# Minibinder variants against a land plant HhH-GPD protein

A tryptophan in a loop, flanked by lysine and arginine, marked the site addressed by this 81-residue minibinder. The target was an HhH-GPD domain-containing protein from Embryophyta. All structures and outcomes described here were predicted by computer, and none was tested experimentally.

Target sequence: MDFECSEVSVWKEALSAYQSRIQTLSLTKAKTKTKPNLVSLDEFYCNELPSLLRQRNPNPFLTTSELSNLMQWKLTRGKWRPRLLDFVSSLDDAVVKSASEKAFKSLPDVSKAVAELTVLKGVGPATASAVLAAFSPHLTPFMSDEAMEAALGNSKDYSLKQYLKFVDKLQMKAKELSSEGDSFTPSDVERALWSYAVGQSSSAPQSNQDPKSKPSRTSKRKRKN

Starting binder: GEEDAAWYDEMVLEFQDEVEEDPEAYLDEEDYLYYLSRFTRAFARQLAQAKSEKERRRATRIFYRLMALAEKLYQRGKRAQ

A model of the two together, with the target as the first chain:
């Protein structure tokens, strides 16, 4: 699936596979230790956290525990960066509540919302985007490496400037896909892109599942990082 | 303290699990230096609080195990570049 694809059914199929991709990825993560598994972390991030934030309206905020769980999700679904979890888990609850409250009040000014969150040690634009995606999925997507690569062709630039370009592209794609009564949010677009990318790189038992959408880029991806 | 000892033991489990179960897991230079420093400080505190030679030997073995795991993860990242 190319980012420029306008076929809504292709995007719906990728999005519908998201939960299955999470379950498959969970099997290759550090599930044999006492850490929360990815399936549980994803349920928290995708469902529980947004509900908690909505319940706190009109004054939504994050706690340190919630930010720590979000970071565990991000580092388990994505790349393992344990130092970042150490940083956010050590943050004072009042500081997290204050920064997140200011960020949510700044919306729809995405740049300001990110700036308010990045005052927190351990929180850069990528983690800030995960917080904003949980609060305002209709406005702000998570800047996953997979979605950034698909949309912008560059998954290694985590700057605010690149995030703002990413937000604009995913908002436009979501609007394009939302014709005729269906609705796609920028966060749905991100999940579909992530789901598709993970499905392409899996050691799937059936080769006919990805006959023409899988170029030989897997080996080049290993050499990048 | 007791919080440091628990964190130290937990880090052994986490780093060992990442080395064994996720071939893509690695530490970049900033992460590596951060953990070298933090492990060294935790080790120094455990040696200062140890009440027996058995406790000192255990702390030393865990420290060198953590250092070896962190170095393996760091070298993994360097080879992937």
């Amino acid at each position: 699936m190319d980012f420029e694809c306008s076929e809504v059914s292709v995007w719906k199929e990728a999005l519908s596979a998201y939960q299955s991709r999470i379950q498959t990825l969970s099997l290759t993560k550090a599930k044999t230790k006492t850490k929360p598994n990815l399936v549980s972390l994803d349920e928290f991030y995708c469902n529980e956290l947004p509900s908690l934030l909505r319940q706190r309206n009109p004054n939504p905020f994050l706690t340190t525990s919630e930010l720590s769980n979000l970071m565990q999700w991000k580092l388990t679904r994505g790349k393992w960066r344990p130092r970042l979890l150490d940083f956010v888990s050590s943050l004072d609850d009042a500081v997290v509540k204050s920064a997140s409250e200011k960020a949510f009040k700044s919306l729809p000014d995405v740049s300001k919302a990110v700036a308010e969150l990045t005052v927190l040690k351990g929180v850069g634009p990528a983690t800030a985007s995960a917080v904003l995606a949980a609060f305002s999925p209709h406005l702000t997507p998570f800047m996953s490496d997979e979605a950034m690569e698909a949309a912008l062709g560059n998954s290694k630039d985590y700057s605010l400037k690149q995030y703002l370009k990413f937000v604009d592209k995913l908002q436009m794609k979501a609007k394009e896909l939302s014709s005729e009564g269906d609705s796609f949010t920028p966060s749905d677009v991100e999940r579909a892109l992530w789901s598709y990318a993970v499905g392409q790189s899996s050691s799937a038992p059936q080769s006919n599942q990805d006959p023409k959408s899988k170029p030989s880029r897997t080996s080049k991806r290993k050499r990048k990082n | 303290g007791e919080e440091d000892a628990a964190w130290y033991d937990e880090m052994v489990l986490e780093f060992q699990d990442e080395v064994e179960e996720d071939p893509e897991a690695y530490l970049d230079e900033e992460d590596y230096l951060y953990y070298l420093s933090r492990f060294t400080r935790a080790f120094a505190r455990q040696l200062a609080q140890a009440k027996s030679e058995k406790e000192r030997r255990r702390a030393t073995r865990i420290f060198y195990r953590l250092m070896a795991l962190a170095e393996k993860l760091y070298q993994r990242g360097k080879r992937a570049q």

Initially, the binder's first helix lay against target W80 and the loop around target A30, while its second helix faced the target stretch from R81 to F87. Each design was made from, and compared with, the best one so far, called the template.

## 1. Y34F

Binder Y34, in helix 2, rested against target R83, D86 and F87 and hydrogen-bonded to D86. With phenylalanine in its place, the modelled interface deteriorated sharply. No reliable pose emerged, and the template stayed. Since only the hydroxyl was removed, its bond to D86 was probably important.

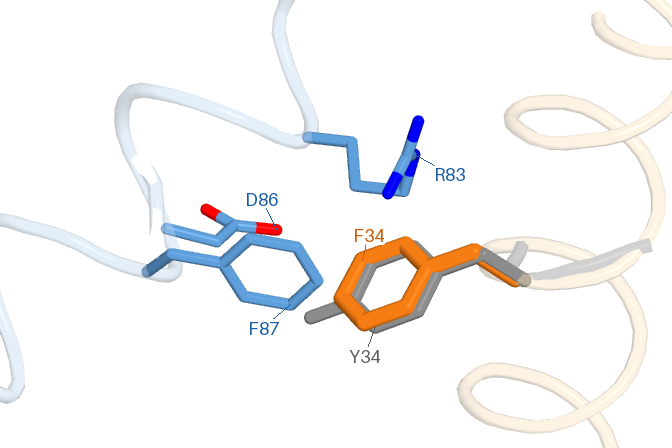
Y34F overlaid on the template's pose, with the old side chain gray, the new one orange, and target R83, D86 and F87 blue. The close-ups each come from a single predicted structure, whose polar contacts are dashed; some don't hold up in repeat predictions, and the text doesn't count them.

## 2. E21N and E24D

Binder E21, in helix 1, grazed target T28, and binder E24, in the following loop, had no steady partner. When both were shortened, the modelled interface deteriorated greatly. The binder could not be placed with confidence, and the pair was dropped. Such sparse original contacts did not explain the loss.

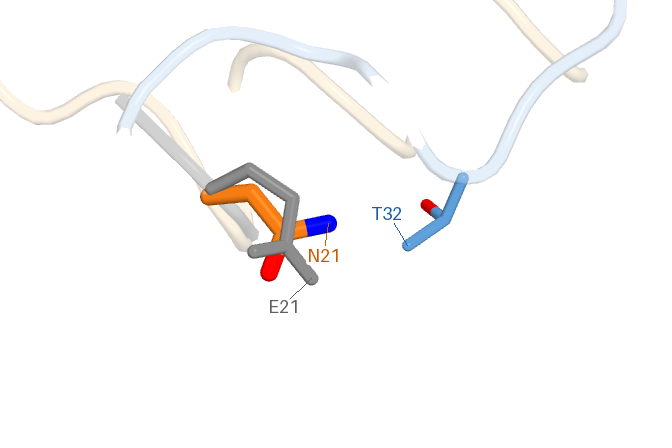
E21N overlaid on the template's pose, beside target T32.

## 3. E14Q

This swap neutralized binder E14, a helix 1 residue that formed a salt bridge with target K35 and both touched and hydrogen-bonded to target W80. The modelled interface deteriorated severely, leaving no dependable pose, so E14 was kept. Glutamine is about the size of glutamate, which pointed to the missing charge as the cause.

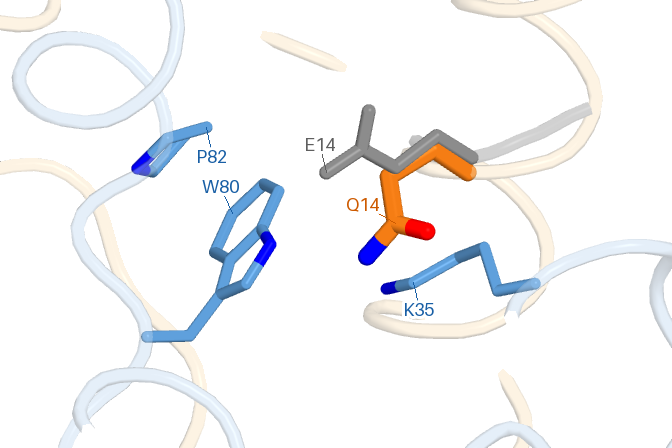
E14Q superimposed on the template's pose, with target K35, W80 and P82.

## 4. E18Q and E21N

Two acids in helix 1 became amides. Binder E18 had paired with target K35 and met target W80 through packing and a hydrogen bond, while binder E21 only brushed target T28. The modelled interface improved greatly, and this design became the template.

In a shifted pose, Q18 kept only the packing against W80, and N21 still brushed T28. Binder E30 gained close contact with target R83, and binder D31 with target R81 and P82. Shedding negative charge may have let the binder settle better, though neither swap could be credited alone.

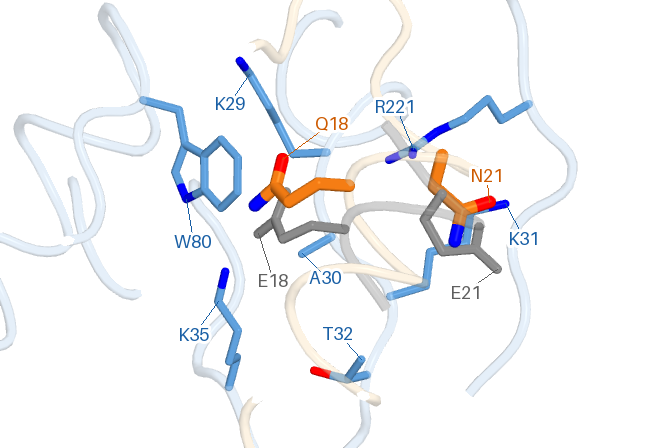
E18Q and E21N, with target K29, A30, K31, T32, K35 and W80.

## 5. R38E

Binder R38, in helix 2, formed a salt bridge with target D86. On reversal of its charge, the modelled interface deteriorated markedly. E38 found no lasting target contact, probably because an attraction to D86 had turned into repulsion. The template retained arginine.

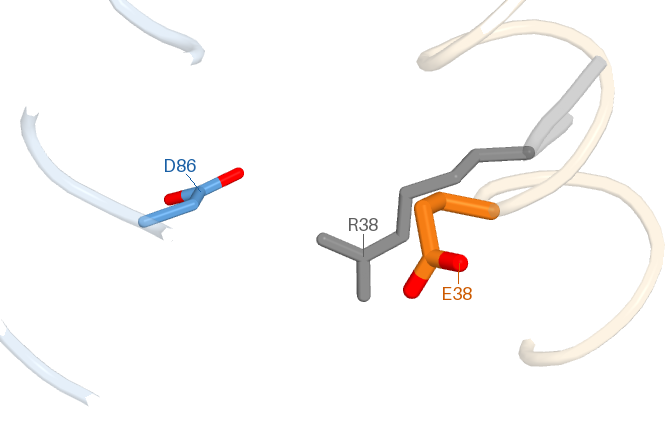
R38E, shown with target D86.

## 6. Y35N

In helix 2, binder Y35 lay against target P82 and R83, hydrogen-bonding to their backbone and to target D86. Asparagine replaced it, and the modelled interface deteriorated steeply. No trustworthy pose remained, so Y35 stayed. Although asparagine can form hydrogen bonds, it was likely too short to reach these partners or cover the same surface.

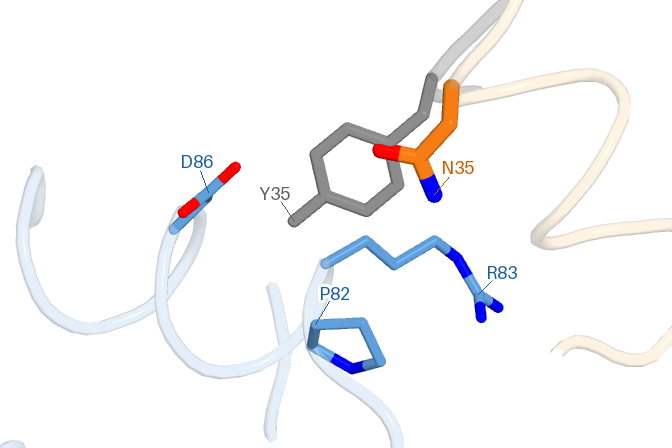
Y35N laid over the template's pose, with target P82, R83 and D86.

## 7. L27Y

Tyrosine replaced binder L27, a loop residue nestled against target W80 and P82. A large deterioration of the modelled interface followed, with the binder's placement uncertain, and the swap was discarded. The space beside the two target rings may have suited a compact aliphatic group better than a long aromatic one.

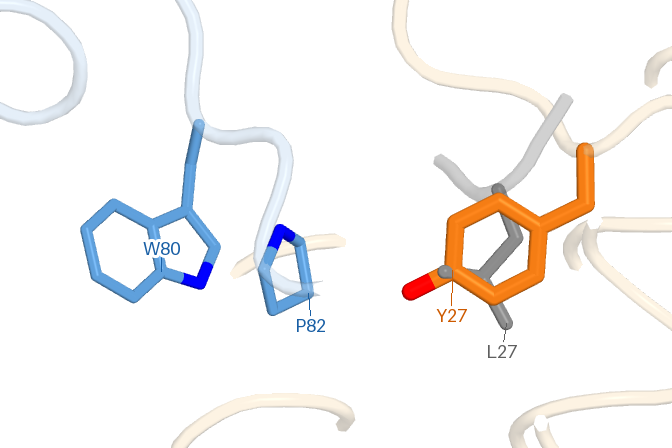
L27Y, shown with target W80 and P82.

## 8. D17E and D31L

Binder D17, in helix 1, touched target A30 and T32 and hydrogen-bonded to the backbone of target K31. Binder D31, in helix 2, lay along target R81, P82 and R83, forming salt bridges with the arginines and a hydrogen bond to the R83 backbone.

With glutamate at 17 and leucine at 31, the modelled interface deteriorated heavily. No convincing pose was found, and neither swap was kept. Leucine's inability to pair with arginine was a plausible cause, but the longer acid at 17 may have contributed.

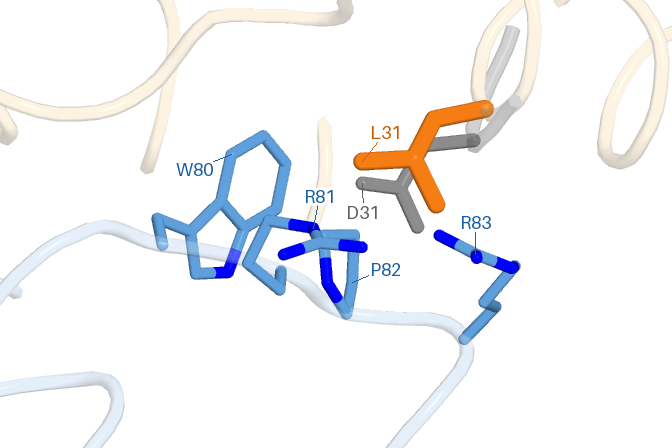
D31L overlaid on the template's pose, with target W80, R81, P82 and R83.

## 9. D31W and L73I

Here binder D31 gave up the carboxylate facing target R81 and R83 for a bulky indole, while binder L73, which touched target W80 from helix 3, became isoleucine. The modelled interface deteriorated drastically and the pose was unresolved, leaving the template unchanged. Lost charge, crowding or altered packing against W80 could each have been responsible.

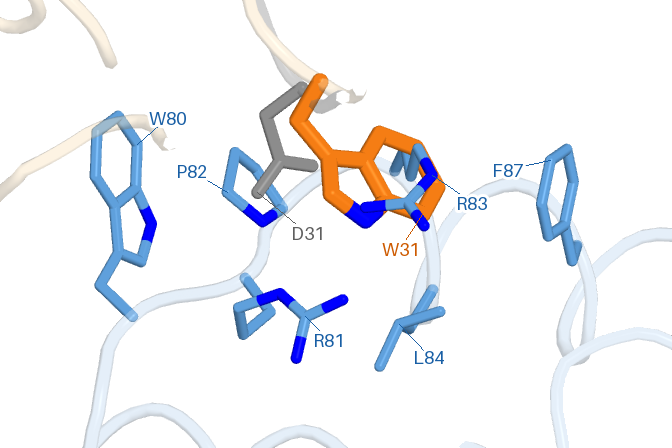
D31W superimposed on the template's pose, with target W80 through L84 and F87.

## 10. Q18K

Binder Q18, in helix 1, leaned against target W80. With lysine there, the modelled interface improved, and the design became the template. K18 maintained the W80 contact and also reached target A30. Its long hydrocarbon stem probably supplied useful packing, which seemed to matter more here than the original glutamate's salt bridge.

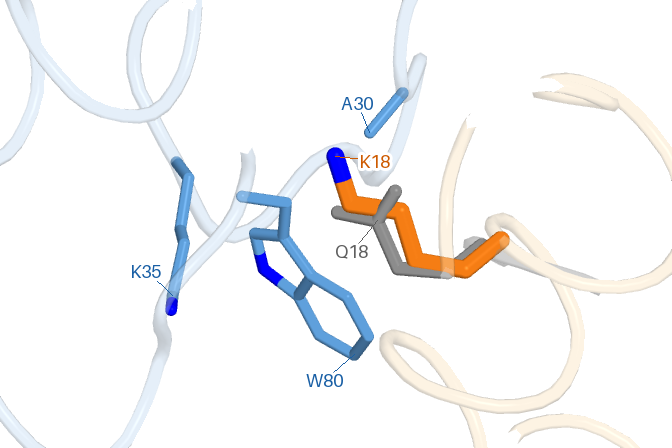
Q18K, shown with target A30, K35 and W80.

## 11. D17W and D31I

Both aspartates became hydrophobic. Binder D17 had contacted target A30 and the K31 backbone, and binder D31 had held target R81, P82 and R83. The modelled interface deteriorated sharply, no credible pose appeared, and both swaps were rejected. Every replacement of D31 removed an acid from beside the target arginines, suggesting a shared cause, although each came with a second swap.

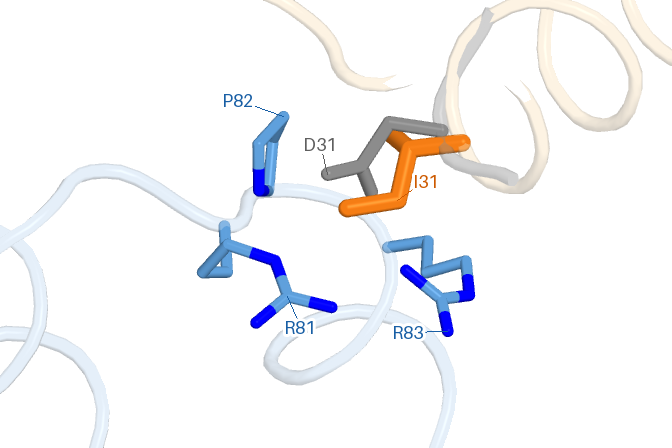
D31I laid over the template's pose, with target R81, P82 and R83.

## 12. F15V

The ring of binder F15, in helix 1, sat against target W80. After a swap to valine, the modelled interface deteriorated substantially, so F15 was retained. V15 had no steady target contact. Binder Y35 also lost its packing against target R83 and its hydrogen bonds to target D86 and the P82 backbone, suggesting that the larger side chain helped seat helix 2 as well.

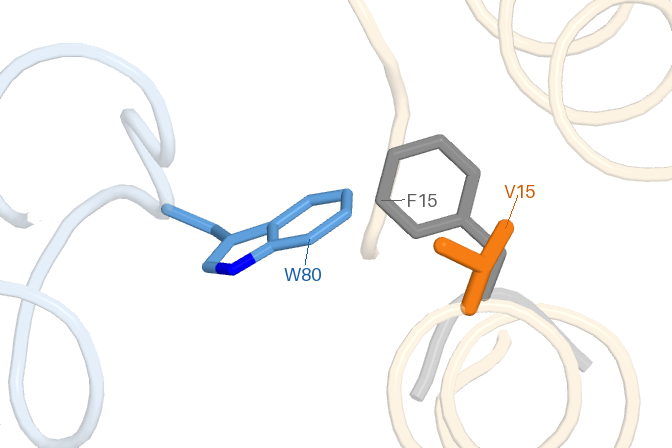
F15V, shown with target W80.

## 13. D17S and L27K

Serine replaced binder D17, which met target A30 and the K31 backbone, and lysine replaced binder L27, which met target W80 and P82. The modelled interface deteriorated severely, with no reliable placement, and the template stood. A positive charge probably fitted poorly at a nonpolar contact on a basic loop, though the effect of D17S could not be separated.

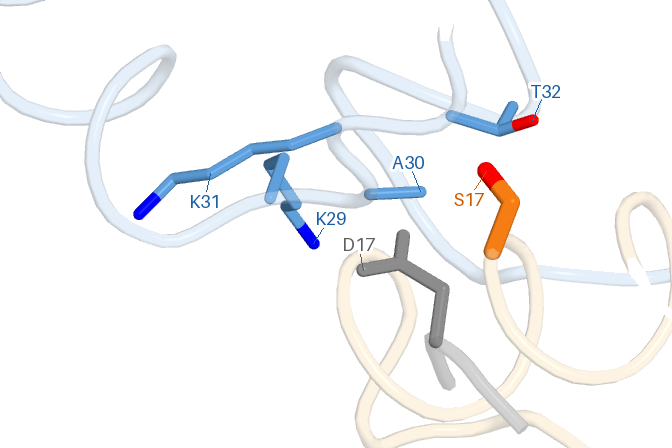
D17S overlaid on the template's pose, with target K29, A30, K31 and T32.

## 14. Y34I

Binder Y34, still touching target R83 and F87 and bonded to target D86, became isoleucine. The modelled interface deteriorated greatly and yielded no firm pose, so tyrosine remained. Like phenylalanine in design 1, isoleucine lacked the hydroxyl, and it probably sacrificed the ring's packing too.

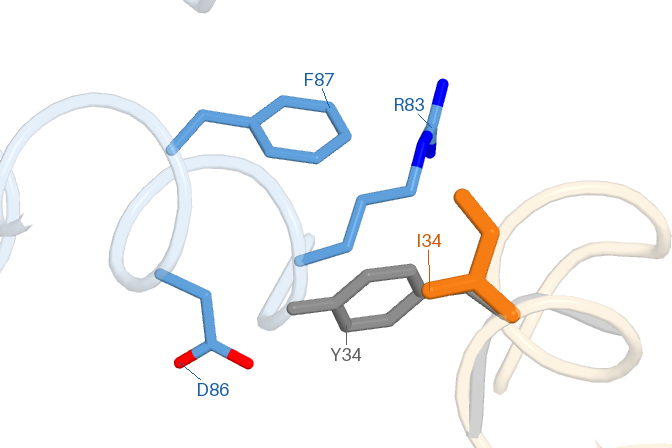
Y34I superimposed on the template's pose, with target R83, D86 and F87.

## 15. D28Y

From the loop before helix 2, binder D28 formed salt bridges with target R81 and R83. With tyrosine there, the modelled interface deteriorated by a wide margin, and the swap was dropped. The binder adopted a different pose, with Y28 against target R83, L84 and F87. That packing apparently did not make up for the lost charge pairing.

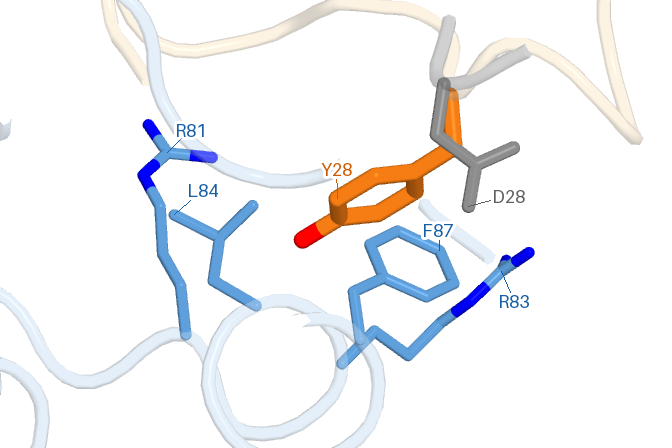
D28Y with the old binder laid onto the new pose, showing target R81, R83, L84 and F87.

## 16. E24D and Y26D

Two binder loop residues became aspartate: E24, which lacked a steady partner, and Y26, which only skimmed target K79 and W80. The modelled interface improved, and both swaps entered the template.

D24 made a backbone hydrogen bond to target K79, while D26 formed salt bridges with target K79 and R81 and a backbone hydrogen bond to R81. As the pose shifted, binder D28 gained packing against R81 and binder D22 lost its salt bridge with target K29. An added acid beside the basic loop plausibly helped, but neither swap was tested alone. E21N and E24D, unfavorable together in design 2, were now both present, so their effects likely depended on their surroundings.

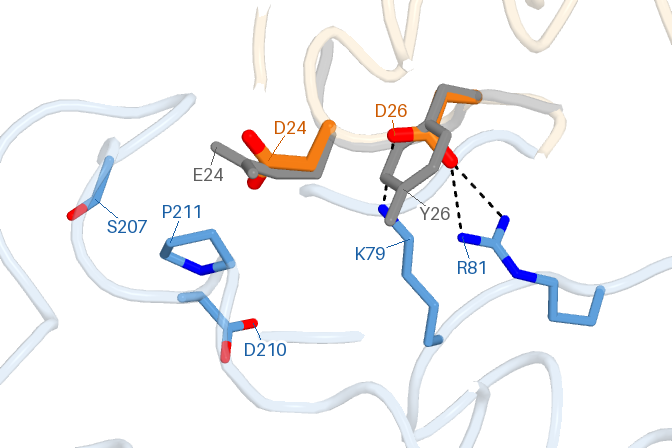
Y26D and E24D with the old binder laid onto the new pose, showing target residues including K79 and R81.

## The final design

Design 16 was the best overall. It carried E18K, E21N, E24D and Y26D, and its confidently modelled interface was greatly improved over that of the start.

Final binder: GEEDAAWYDEMVLEFQDKVENDPDADLDEEDYLYYLSRFTRAFARQLAQAKSEKERRRATRIFYRLMALAEKLYQRGKRAQ

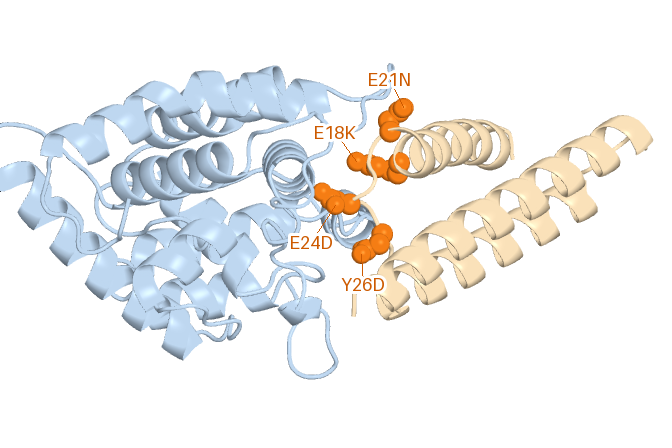
The whole final complex, with the target pale blue, the binder pale orange and the side chains that differ from the start as orange spheres.

## What the target wanted

The predictions favored nonpolar packing around target W80, supplied by an aromatic ring at binder position 15, leucine at 27 and the long stem of lysine at 18. Binder L73 also touched W80 but was never varied alone. Nearby, binder position 14 was best left as an acid facing target K35.

Opposite target K79, R81 and R83, the favored binder surface was acidic, comprising D26, D28, E30 and D31, although only D28 was tested by itself. Around target D86, the predictions preferred tyrosines at binder positions 34 and 35, combining packing with hydrogen bonds, and a positive charge at 38.

The changes to avoid, on these predictions, were shrinking binder F15, putting a bulky or charged group at 27, removing either tyrosine's hydrogen bonds, neutralizing E14, reversing the charge at 38, and trading the acids that faced the target's arginines for hydrophobic side chains.